# Substitutions in a nanobody designed against Gar1

The target is Gar1 from Methanohalobium, a component of the H/ACA RNA-protein complex. The modelled binding site spans a short helix, a strand and their adjoining loops. All structures and binding effects here are model predictions, and experiments might give different answers.

Target sequence: MKKLGTVSHLSKSRNLIVRMDKLKPSDAFKKAPKINSVVLNKSVKPIGEINDIIGPVSHPYVIINVSRKVTDSELLNYVNERVYIK

Starting nanobody (VHH): QVQLVESGGGLVQAGGSLRLSCAASERTDSIGFMGWFRQAPGKEREFVAAIDLSDGDTDYADSVKGRFTISRDNNKNTISLQMNSLKPEDTAVYYCAAVPKYIGYRSSEDRLHWGQGTQVTVSS

Modelled complex:
Amino acid sequence: MKKLGTVSHLSKSRNLIVRMDKLKPSDAFKKAPKINSVVLNKSVKPIGEINDIIGPVSHPYVIINVSRKVTDSELLNYVNERVYIK
Amino acid sequence: QVQLVESGGGLVQAGGSLRLSCAASERTDSIGFMGWFRQAPGKEREFVAAIDLSDGDTDYADSVKGRFTISRDNNKNTISLQMNSLKPEDTAVYYCAAVPKYIGYRSSEDRLHWGQGTQVTVSS
Repeated sequence: MKKLGTVSHLSKSRNLIVRMDKLKPSDAFKKAPKINSVVLNKSVKPIGEINDIIGPVSHPYVIINVSRKVTDSELLNYVNERVYIK
Repeated sequence: QVQLVESGGGLVQAGGSLRLSCAASERTDSIGFMGWFRQAPGKEREFVAAIDLSDGDTDYADSVKGRFTISRDNNKNTISLQMNSLKPEDTAVYYCAAVPKYIGYRSSEDRLHWGQGTQVTVSS
């Protein structure tokens, strides 16, 4: 299980917006996380899938389509939490 | 489309130095990272050094730390690799590489740009 980033906020469309850590130059040439990869919480439970990755390559944002099983109150609790991919 | 051209390769004695350069095409405002990889015969291409063009942060492979220095030149379209204390095991084709500054939305592909390579040969 590998850190994806930290949830910055929710979008108006119930997407989690995740800010990745600043990318080290040595890592910049490695493959980016794949679209549709399953996103996990700290308890290794699925919370959604990667919809898109945007912004500066040095410090990207990841847009997460959230699983319908995640409640609105759970969504708010993810703000400032780390999220992961396999 | 970014095009990369390496120069500065050649033959050098062990313990010697070489300086490689990589010139990017005229419109490089869209580049986020540049770096150097190398490939020796029968081996996979390996990372050597990279620089973040926004803040100057650098990384090096362990095998070259303290001997190689990556830098960006004043014309901002060129990076260099100063290679000191060269060893026979540094013999390889050296490739310049670039990564775009911004990631495209809904794209699953990285847009890596590679130069054609320059030969470095270190004789003992």

Numbering is sequential along each chain rather than by an antibody scheme, and all substitutions are in the binder. Initially, binder Phe33 in CDR1, with CDR2, CDR3 and framework residues, covers the helical patch around target Pro25 and Phe29. CDR3 also runs along target Asn51 to Val57. Each round modifies the working design, the best so far, and is compared with it.

## 1. p.Asp52Leu, p.Ile103Lys and p.Arg106Trp

Binder Asp52, in CDR2, grazes target Lys22, Pro25 and Ser58. In CDR3, Ile103 packs against target Ile53, Ile54, Val57 and Pro60 and shares a backbone hydrogen bond with Gly55, while binder Arg106 hydrogen-bonds to target Asn51 and Asp52.

The combination is predicted to be neutral and is not kept. Leu52 meets target Ser58, Trp106 meets target Ile53, and Lys103 has no stable partner. The new packing may offset the losses.

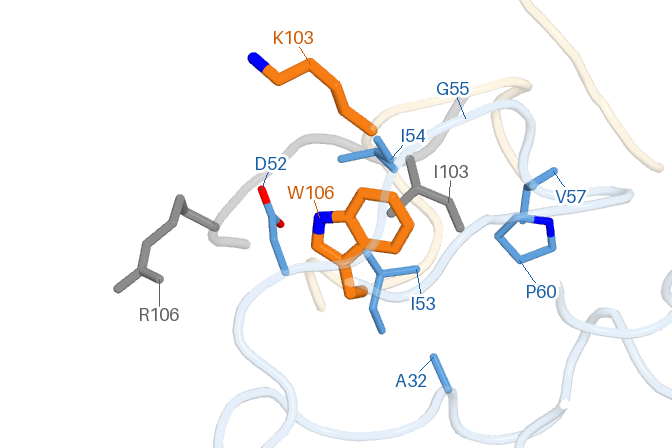
p.Ile103Lys and p.Arg106Trp, with old side chains in gray, new ones in orange, and target residues including Asp52, Ile53 and Val57 in blue. Here and below, any dashes link polar atoms that lie close in one sampled model; the description keeps to bonds found in a majority of the models.

## 2. p.Lys101Arg

CDR3 residue Lys101 forms a backbone hydrogen bond with target Val57. Predicted affinity is essentially unchanged with arginine, so the working design stands. The bond persists, as expected for a main-chain interaction, although neighboring packing against target Gly55 and Asp52 is lost.

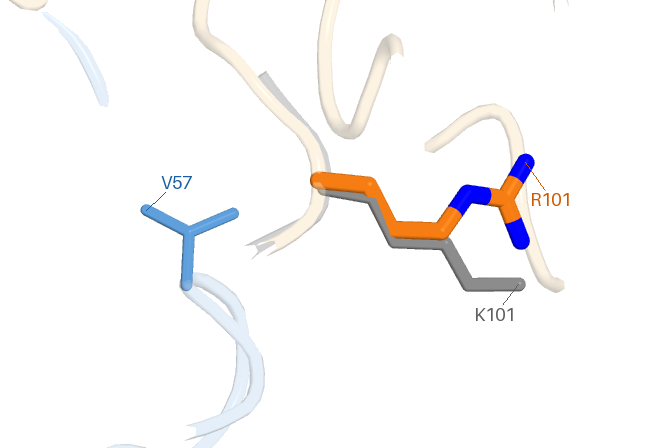
p.Lys101Arg beside target Val57.

## 3. p.Phe33Tyr, p.Ala50Leu and p.Asp57Asn

Binder Phe33 nestles among target Leu23, Pro25, Ala28, Phe29, Val57 and Ser58. In CDR2, Ala50 contacts target Pro25 and Phe29, and binder Asp57 contacts the same proline.

The set is predicted to be strongly deleterious and is dropped. Tyr33 retains only target Pro25 and Val57, Leu50 keeps its partners, and Asn57 disengages. Binder Asp55 loses its salt bridge to target Lys22, and binder Asp59 loses part of its hold on the helix. Added bulk may crowd this closely fitted patch.

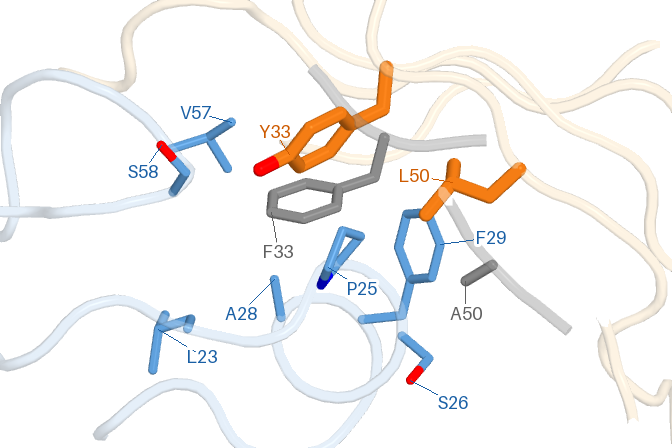
p.Phe33Tyr and p.Ala50Leu with target Pro25, Phe29, Val57 and their neighbors.

## 4. p.Tyr102Arg

Tyr102 in CDR3 rests against target Gly55 and Pro56. Arginine performs about equally in silico and is not adopted. It only brushes target Gly55 and Val57. Binder Asp52 gains a salt bridge to target Lys22, while binder Arg106 loses packing against target Asp52, changes that may balance out.

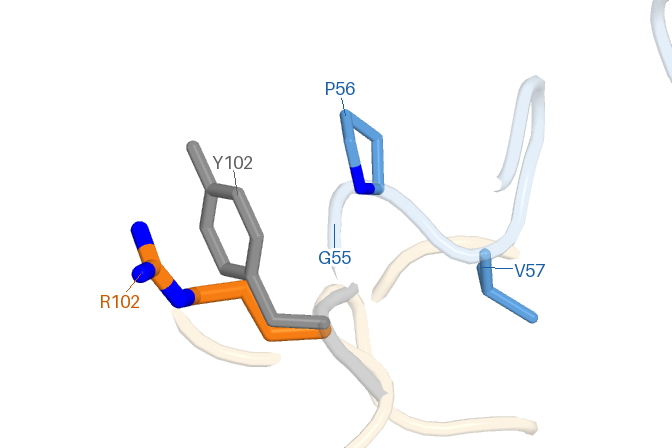
p.Tyr102Arg near target Gly55, Pro56 and Val57.

## 5. p.Tyr102Leu

An aliphatic side chain replaces the ring lying on target Gly55 and Pro56. The substitution is predicted to be neutral, and tyrosine stays. Leu102 makes only glancing contact with this loop, and the gain and loss seen elsewhere in round 4 recur. An aromatic ring appears unnecessary here.

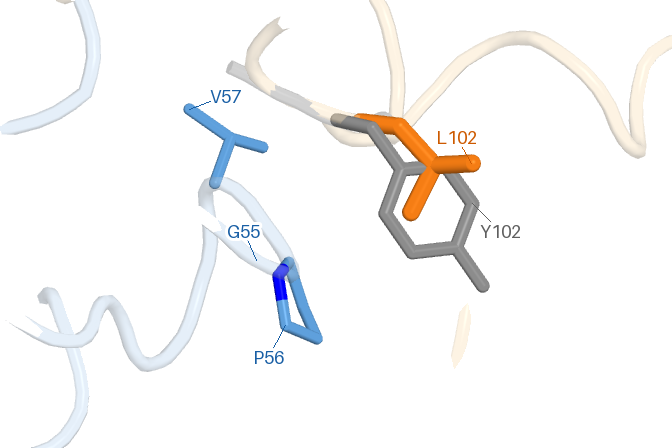
p.Tyr102Leu near target Gly55, Pro56 and Val57.

## 6. p.Tyr102Ile

The same tyrosine, over target Gly55 and Pro56, becomes a β-branched residue. Predicted affinity stays level, leaving the working design unchanged. Ile102 skims both residues. Three tolerated replacements suggest that this side chain contributes little.

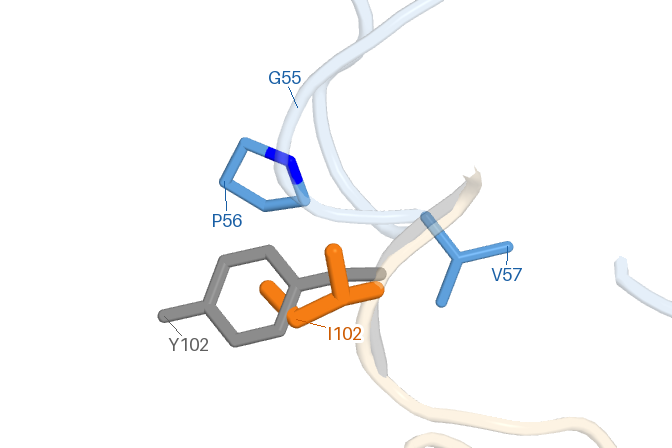
p.Tyr102Ile near target Gly55, Pro56 and Val57.

## 7. p.Lys101Arg, p.Ile103Ser and p.Tyr105Arg

Binder Lys101 and Ile103 make backbone bonds to target Val57 and Gly55, with the isoleucine adding hydrophobic packing. Binder Tyr105 lightly touches target Asp52 to Ile54.

This variant underperforms in silico and is discarded. Both backbone bonds disappear as CDR3 shifts: Arg101 lies on target Gly55 and Pro56, and binder Tyr102 moves to target Ala32, Ile53 and Ile54. Ser103 scarcely reaches target Ile53, while the Arg105 backbone bonds to target Asp52. The altered register probably fits less well.

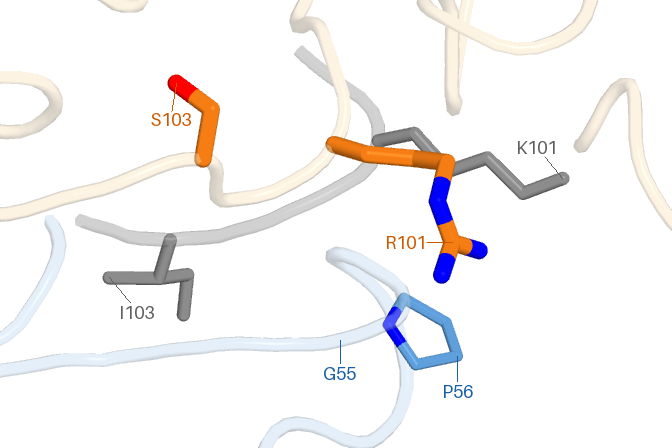
p.Ile103Ser and p.Lys101Arg near target Gly55 and Pro56, with the old binder superimposed on the new pose.

## 8. p.Asp52Thr, p.Lys101Leu and p.Ser107Phe

Binder Asp52 sits loosely by target Lys22, Pro25 and Ser58. In CDR3, Lys101 bonds to target Val57, and Ser107 grazes target Ile35 and Asp52.

Predicted affinity is lower, and none is retained. Phe107 gains packing against target Ala32, Ile35 and Ile53, Leu101 keeps the backbone bond, and Thr52 remains peripheral. These contacts do not explain the decline.

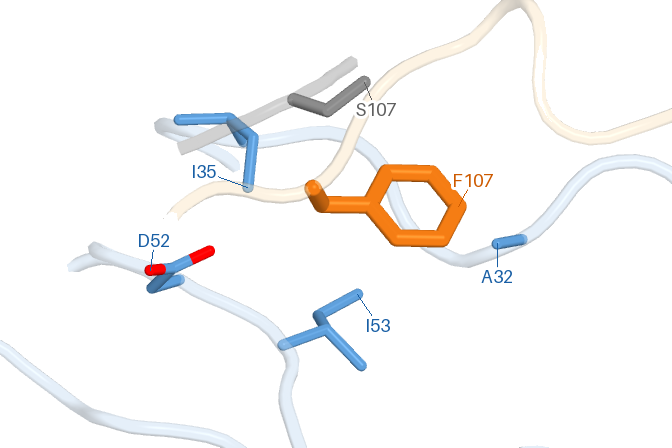
p.Ser107Phe with target Ala32, Ile35, Asp52 and Ile53.

## 9. p.Lys101Arg, p.Gly104Ser and p.Arg111Ile

Within CDR3, Lys101 pairs with target Val57, Gly104 brushes target Asp52 and Ile53, and binder Arg111 has no consistent target contact.

The trio is predicted to stabilize the complex and enters the working design. Ser104 hydrogen-bonds to target Asp52. Binder Tyr105 gains packing against target Ala32 and bonds through its backbone to target Asp52 and Ile53, although binder Ile103 releases the latter. Arg101 keeps its bond, and Ile111 stays off the interface. Since p.Lys101Arg alone is neutral, serine securing the loop along the strand is a plausible cause, but its effect is not isolated.

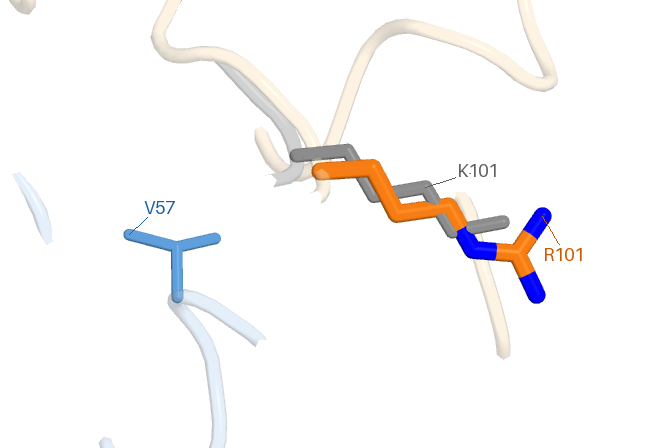
p.Lys101Arg next to target Val57.

## 10. p.Pro100Arg, p.Tyr105Arg and p.Arg106Lys

Binder Pro100 skims target Val57, Tyr105 covers target Ala32 and Ile53, and binder Arg106 packs and bonds with target Asn51 and Asp52.

Together the substitutions are predicted to be deleterious, and they are dropped. Arg100 remains marginal, and Arg105 keeps its backbone bonds but moves onto target Ile35. Lys106 retains only packing against target Asp52. Losing the ring and the Arg106 hydrogen bonds may both contribute.

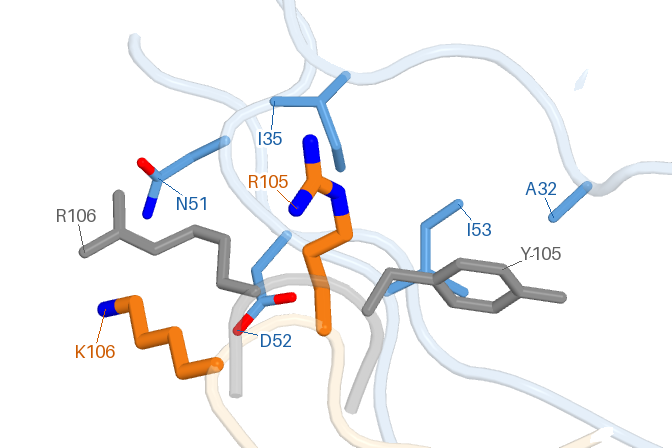
p.Tyr105Arg and p.Arg106Lys with target Ala32, Ile35, Asn51, Asp52 and Ile53.

## 11. p.Asp52Arg

This substitution reverses the charge of binder Asp52, at the fringe of target Lys22, Pro25 and Ser58. Predicted affinity is lower, so aspartate stays. Arg52 bonds to the backbone of target Leu23, but binder Val99 loses target Val57. A long cation may sit poorly beside the target lysine.

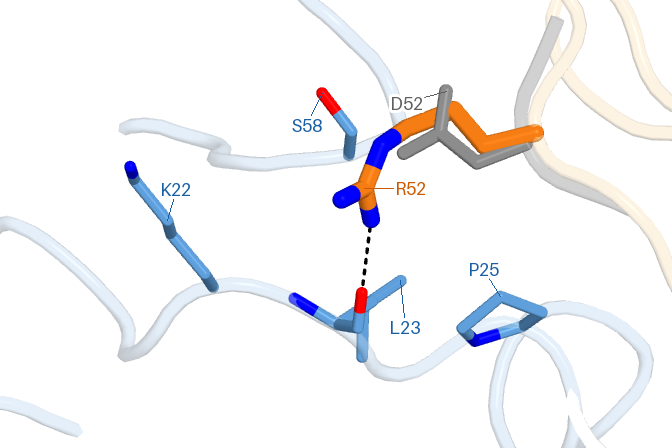
p.Asp52Arg with target Lys22, Leu23, Pro25 and Ser58.

## 12. p.Asp52Val

Valine replaces the same lightly engaged aspartate near target Lys22. It is predicted to destabilize the complex markedly and is rejected. Val52 packs against target Pro25, but the salt bridge between binder Asp55 and target Lys22 breaks. Because leucine is tolerated within the round 1 combination, β-branching may matter more than charge loss alone.

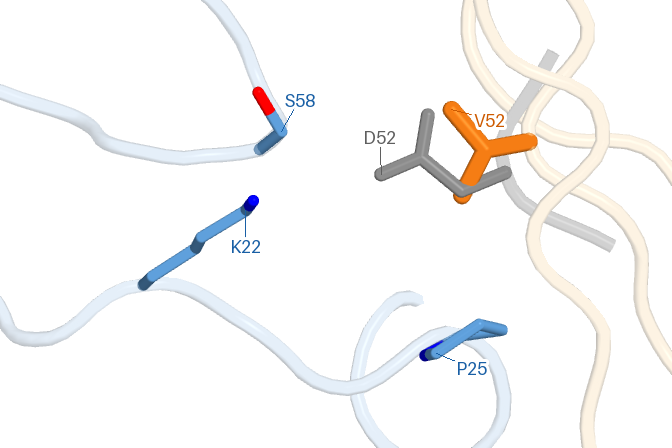
p.Asp52Val with target Lys22, Pro25 and Ser58.

## 13. p.Phe33Gln, p.Asp57Ala and p.Tyr105Phe

Binder Phe33 bridges the target's helix and Val57 loop, binder Asp57 contacts target Pro25, and binder Tyr105 lies against target Ala32 and Ile53.

The variant underperforms in silico and is set aside. Gln33 holds only target Ala28 and Phe29, and Ala57 hardly reaches target Pro25. Phe105 preserves the tyrosine's contacts, so reduced packing around the helix is the likelier cause.

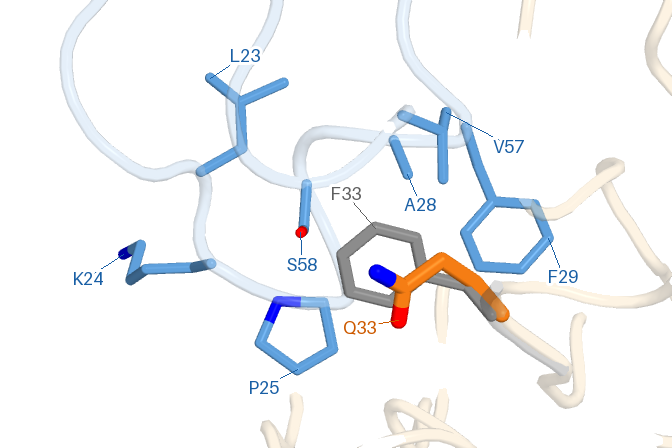
p.Phe33Gln amid target residues including Pro25, Ala28, Phe29 and Val57.

## 14. p.Phe33Gly, p.Asp59Leu and p.Tyr102Asn

Binder Phe33 fills the patch around target Phe29, Asp59 in CDR2 hydrogen-bonds to target Ser26, and binder Tyr102 rests on target Gly55 and Pro56.

Predicted affinity is far lower, and the working design stands. The binder cannot be placed reliably, so new contacts are unknown. Removing both the central ring and a polar anchor plausibly undermines recognition of the helix.

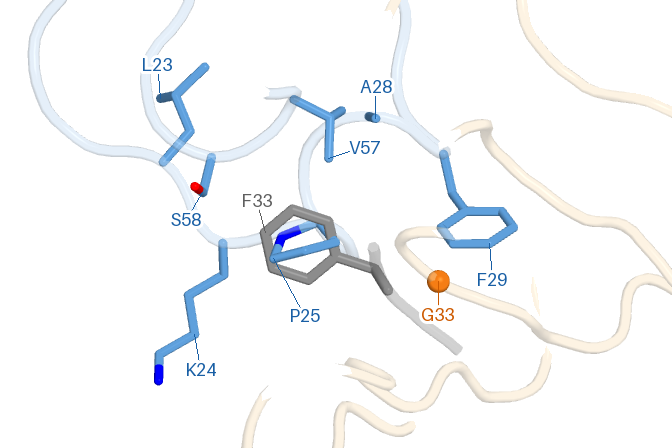
p.Phe33Gly with target residues including Leu23, Pro25, Phe29 and Val57.

## 15. p.Pro100Trp

Pro100 in CDR3 makes only slight contact with target Val57. Tryptophan is predicted to be deleterious and is not kept. It adds no packing of its own, and target Ile53 now packs with binder Ile103 instead of Tyr105. Proline may help by shaping the loop.

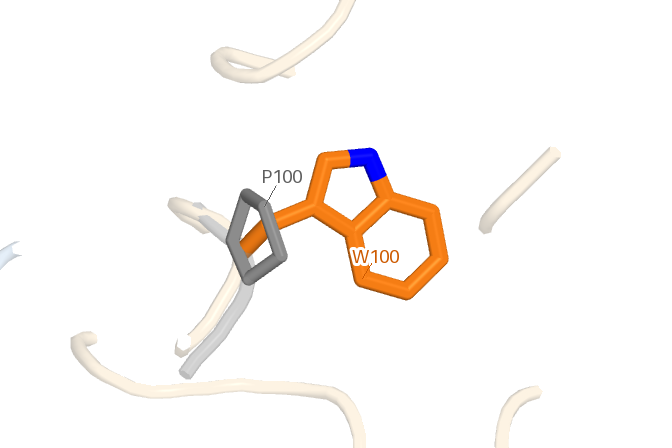
p.Pro100Trp, with no target residue near enough to draw.

## 16. p.Asp59Asn

Binder Asp59 packs against target Pro25 and Ser26 and bonds to that serine's backbone and side chain. The amide underperforms in silico, so aspartate remains. All these contacts survive and thus offer no explanation, though a carboxylate may accept hydrogen bonds more favorably.

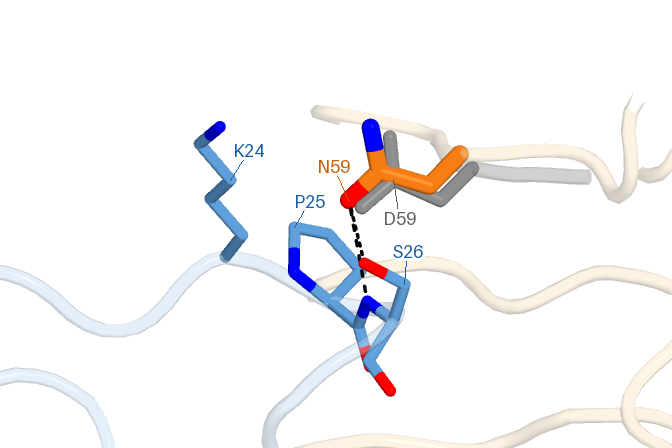
p.Asp59Asn with target Lys24, Pro25 and Ser26.

## 17. p.Ser107Arg

In the working design, CDR3 residue Ser107 has no persistent target contact. Arginine is predicted to be beneficial and is carried forward. It also lacks a stable partner, and binder Tyr102 loses target Gly55, so contacts do not account for the gain. Longer-range electrostatics or loop shape might.

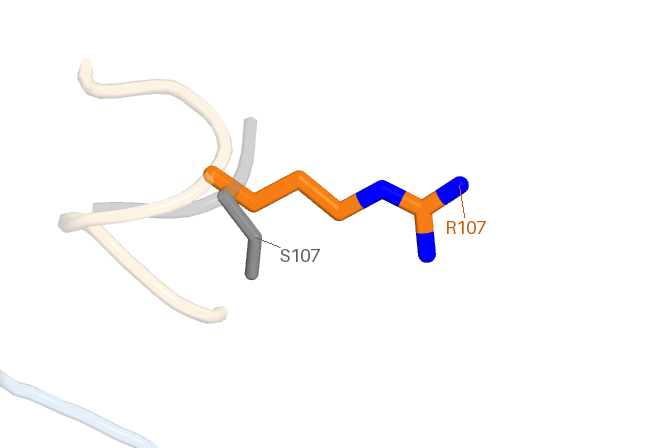
p.Ser107Arg, with no target residue near enough to draw.

## The final design and what the predictions favor

The best design carries p.Lys101Arg, p.Gly104Ser, p.Ser107Arg and p.Arg111Ile. It greatly outperforms the start in silico, with a confidently predicted interface.

Final nanobody: QVQLVESGGGLVQAGGSLRLSCAASERTDSIGFMGWFRQAPGKEREFVAAIDLSDGDTDYADSVKGRFTISRDNNKNTISLQMNSLKPEDTAVYYCAAVPRYISYRRSEDILHWGQGTQVTVSS

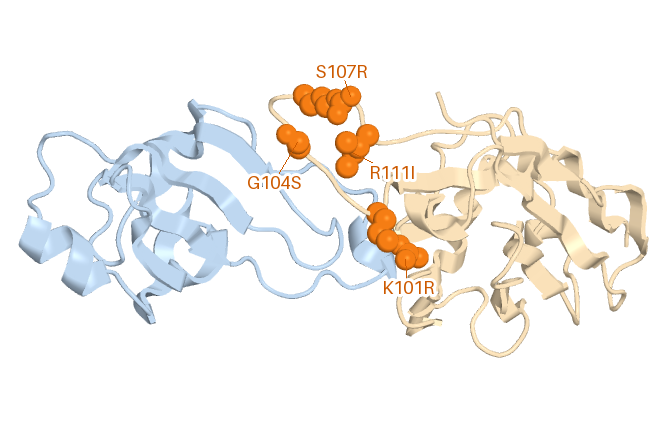
The final complex, with the target in pale blue, the binder in pale orange and side chains differing from the start as orange spheres.

At the target helix, the predictions favor snug hydrophobic packing by binder Phe33, with binder Phe37, Ala97, Val99 and Leu112 surrounding target Phe29. Acidic binder residues flank this patch: Asp59 bonds to target Ser26, and Asp55 pairs with target Lys22.

Along the target strand and following loop, they favor backbone pairing through binder positions 101, 103 and 105. The preferred CDR3 has a small hydrogen-bonding residue at 104 facing target Asp52, an aromatic ring at 105, and arginine at 106 reaching target Asn51. Arginine is also favored at binder position 107, without steady contact, while position 102 tolerates varied side chains.

In the binder, the predictions disfavor arginine or valine at 52, asparagine at 59, tryptophan at 100, and every tested combination that replaces Phe33. A new contact is a poor guide to predicted affinity when an existing one is lost elsewhere.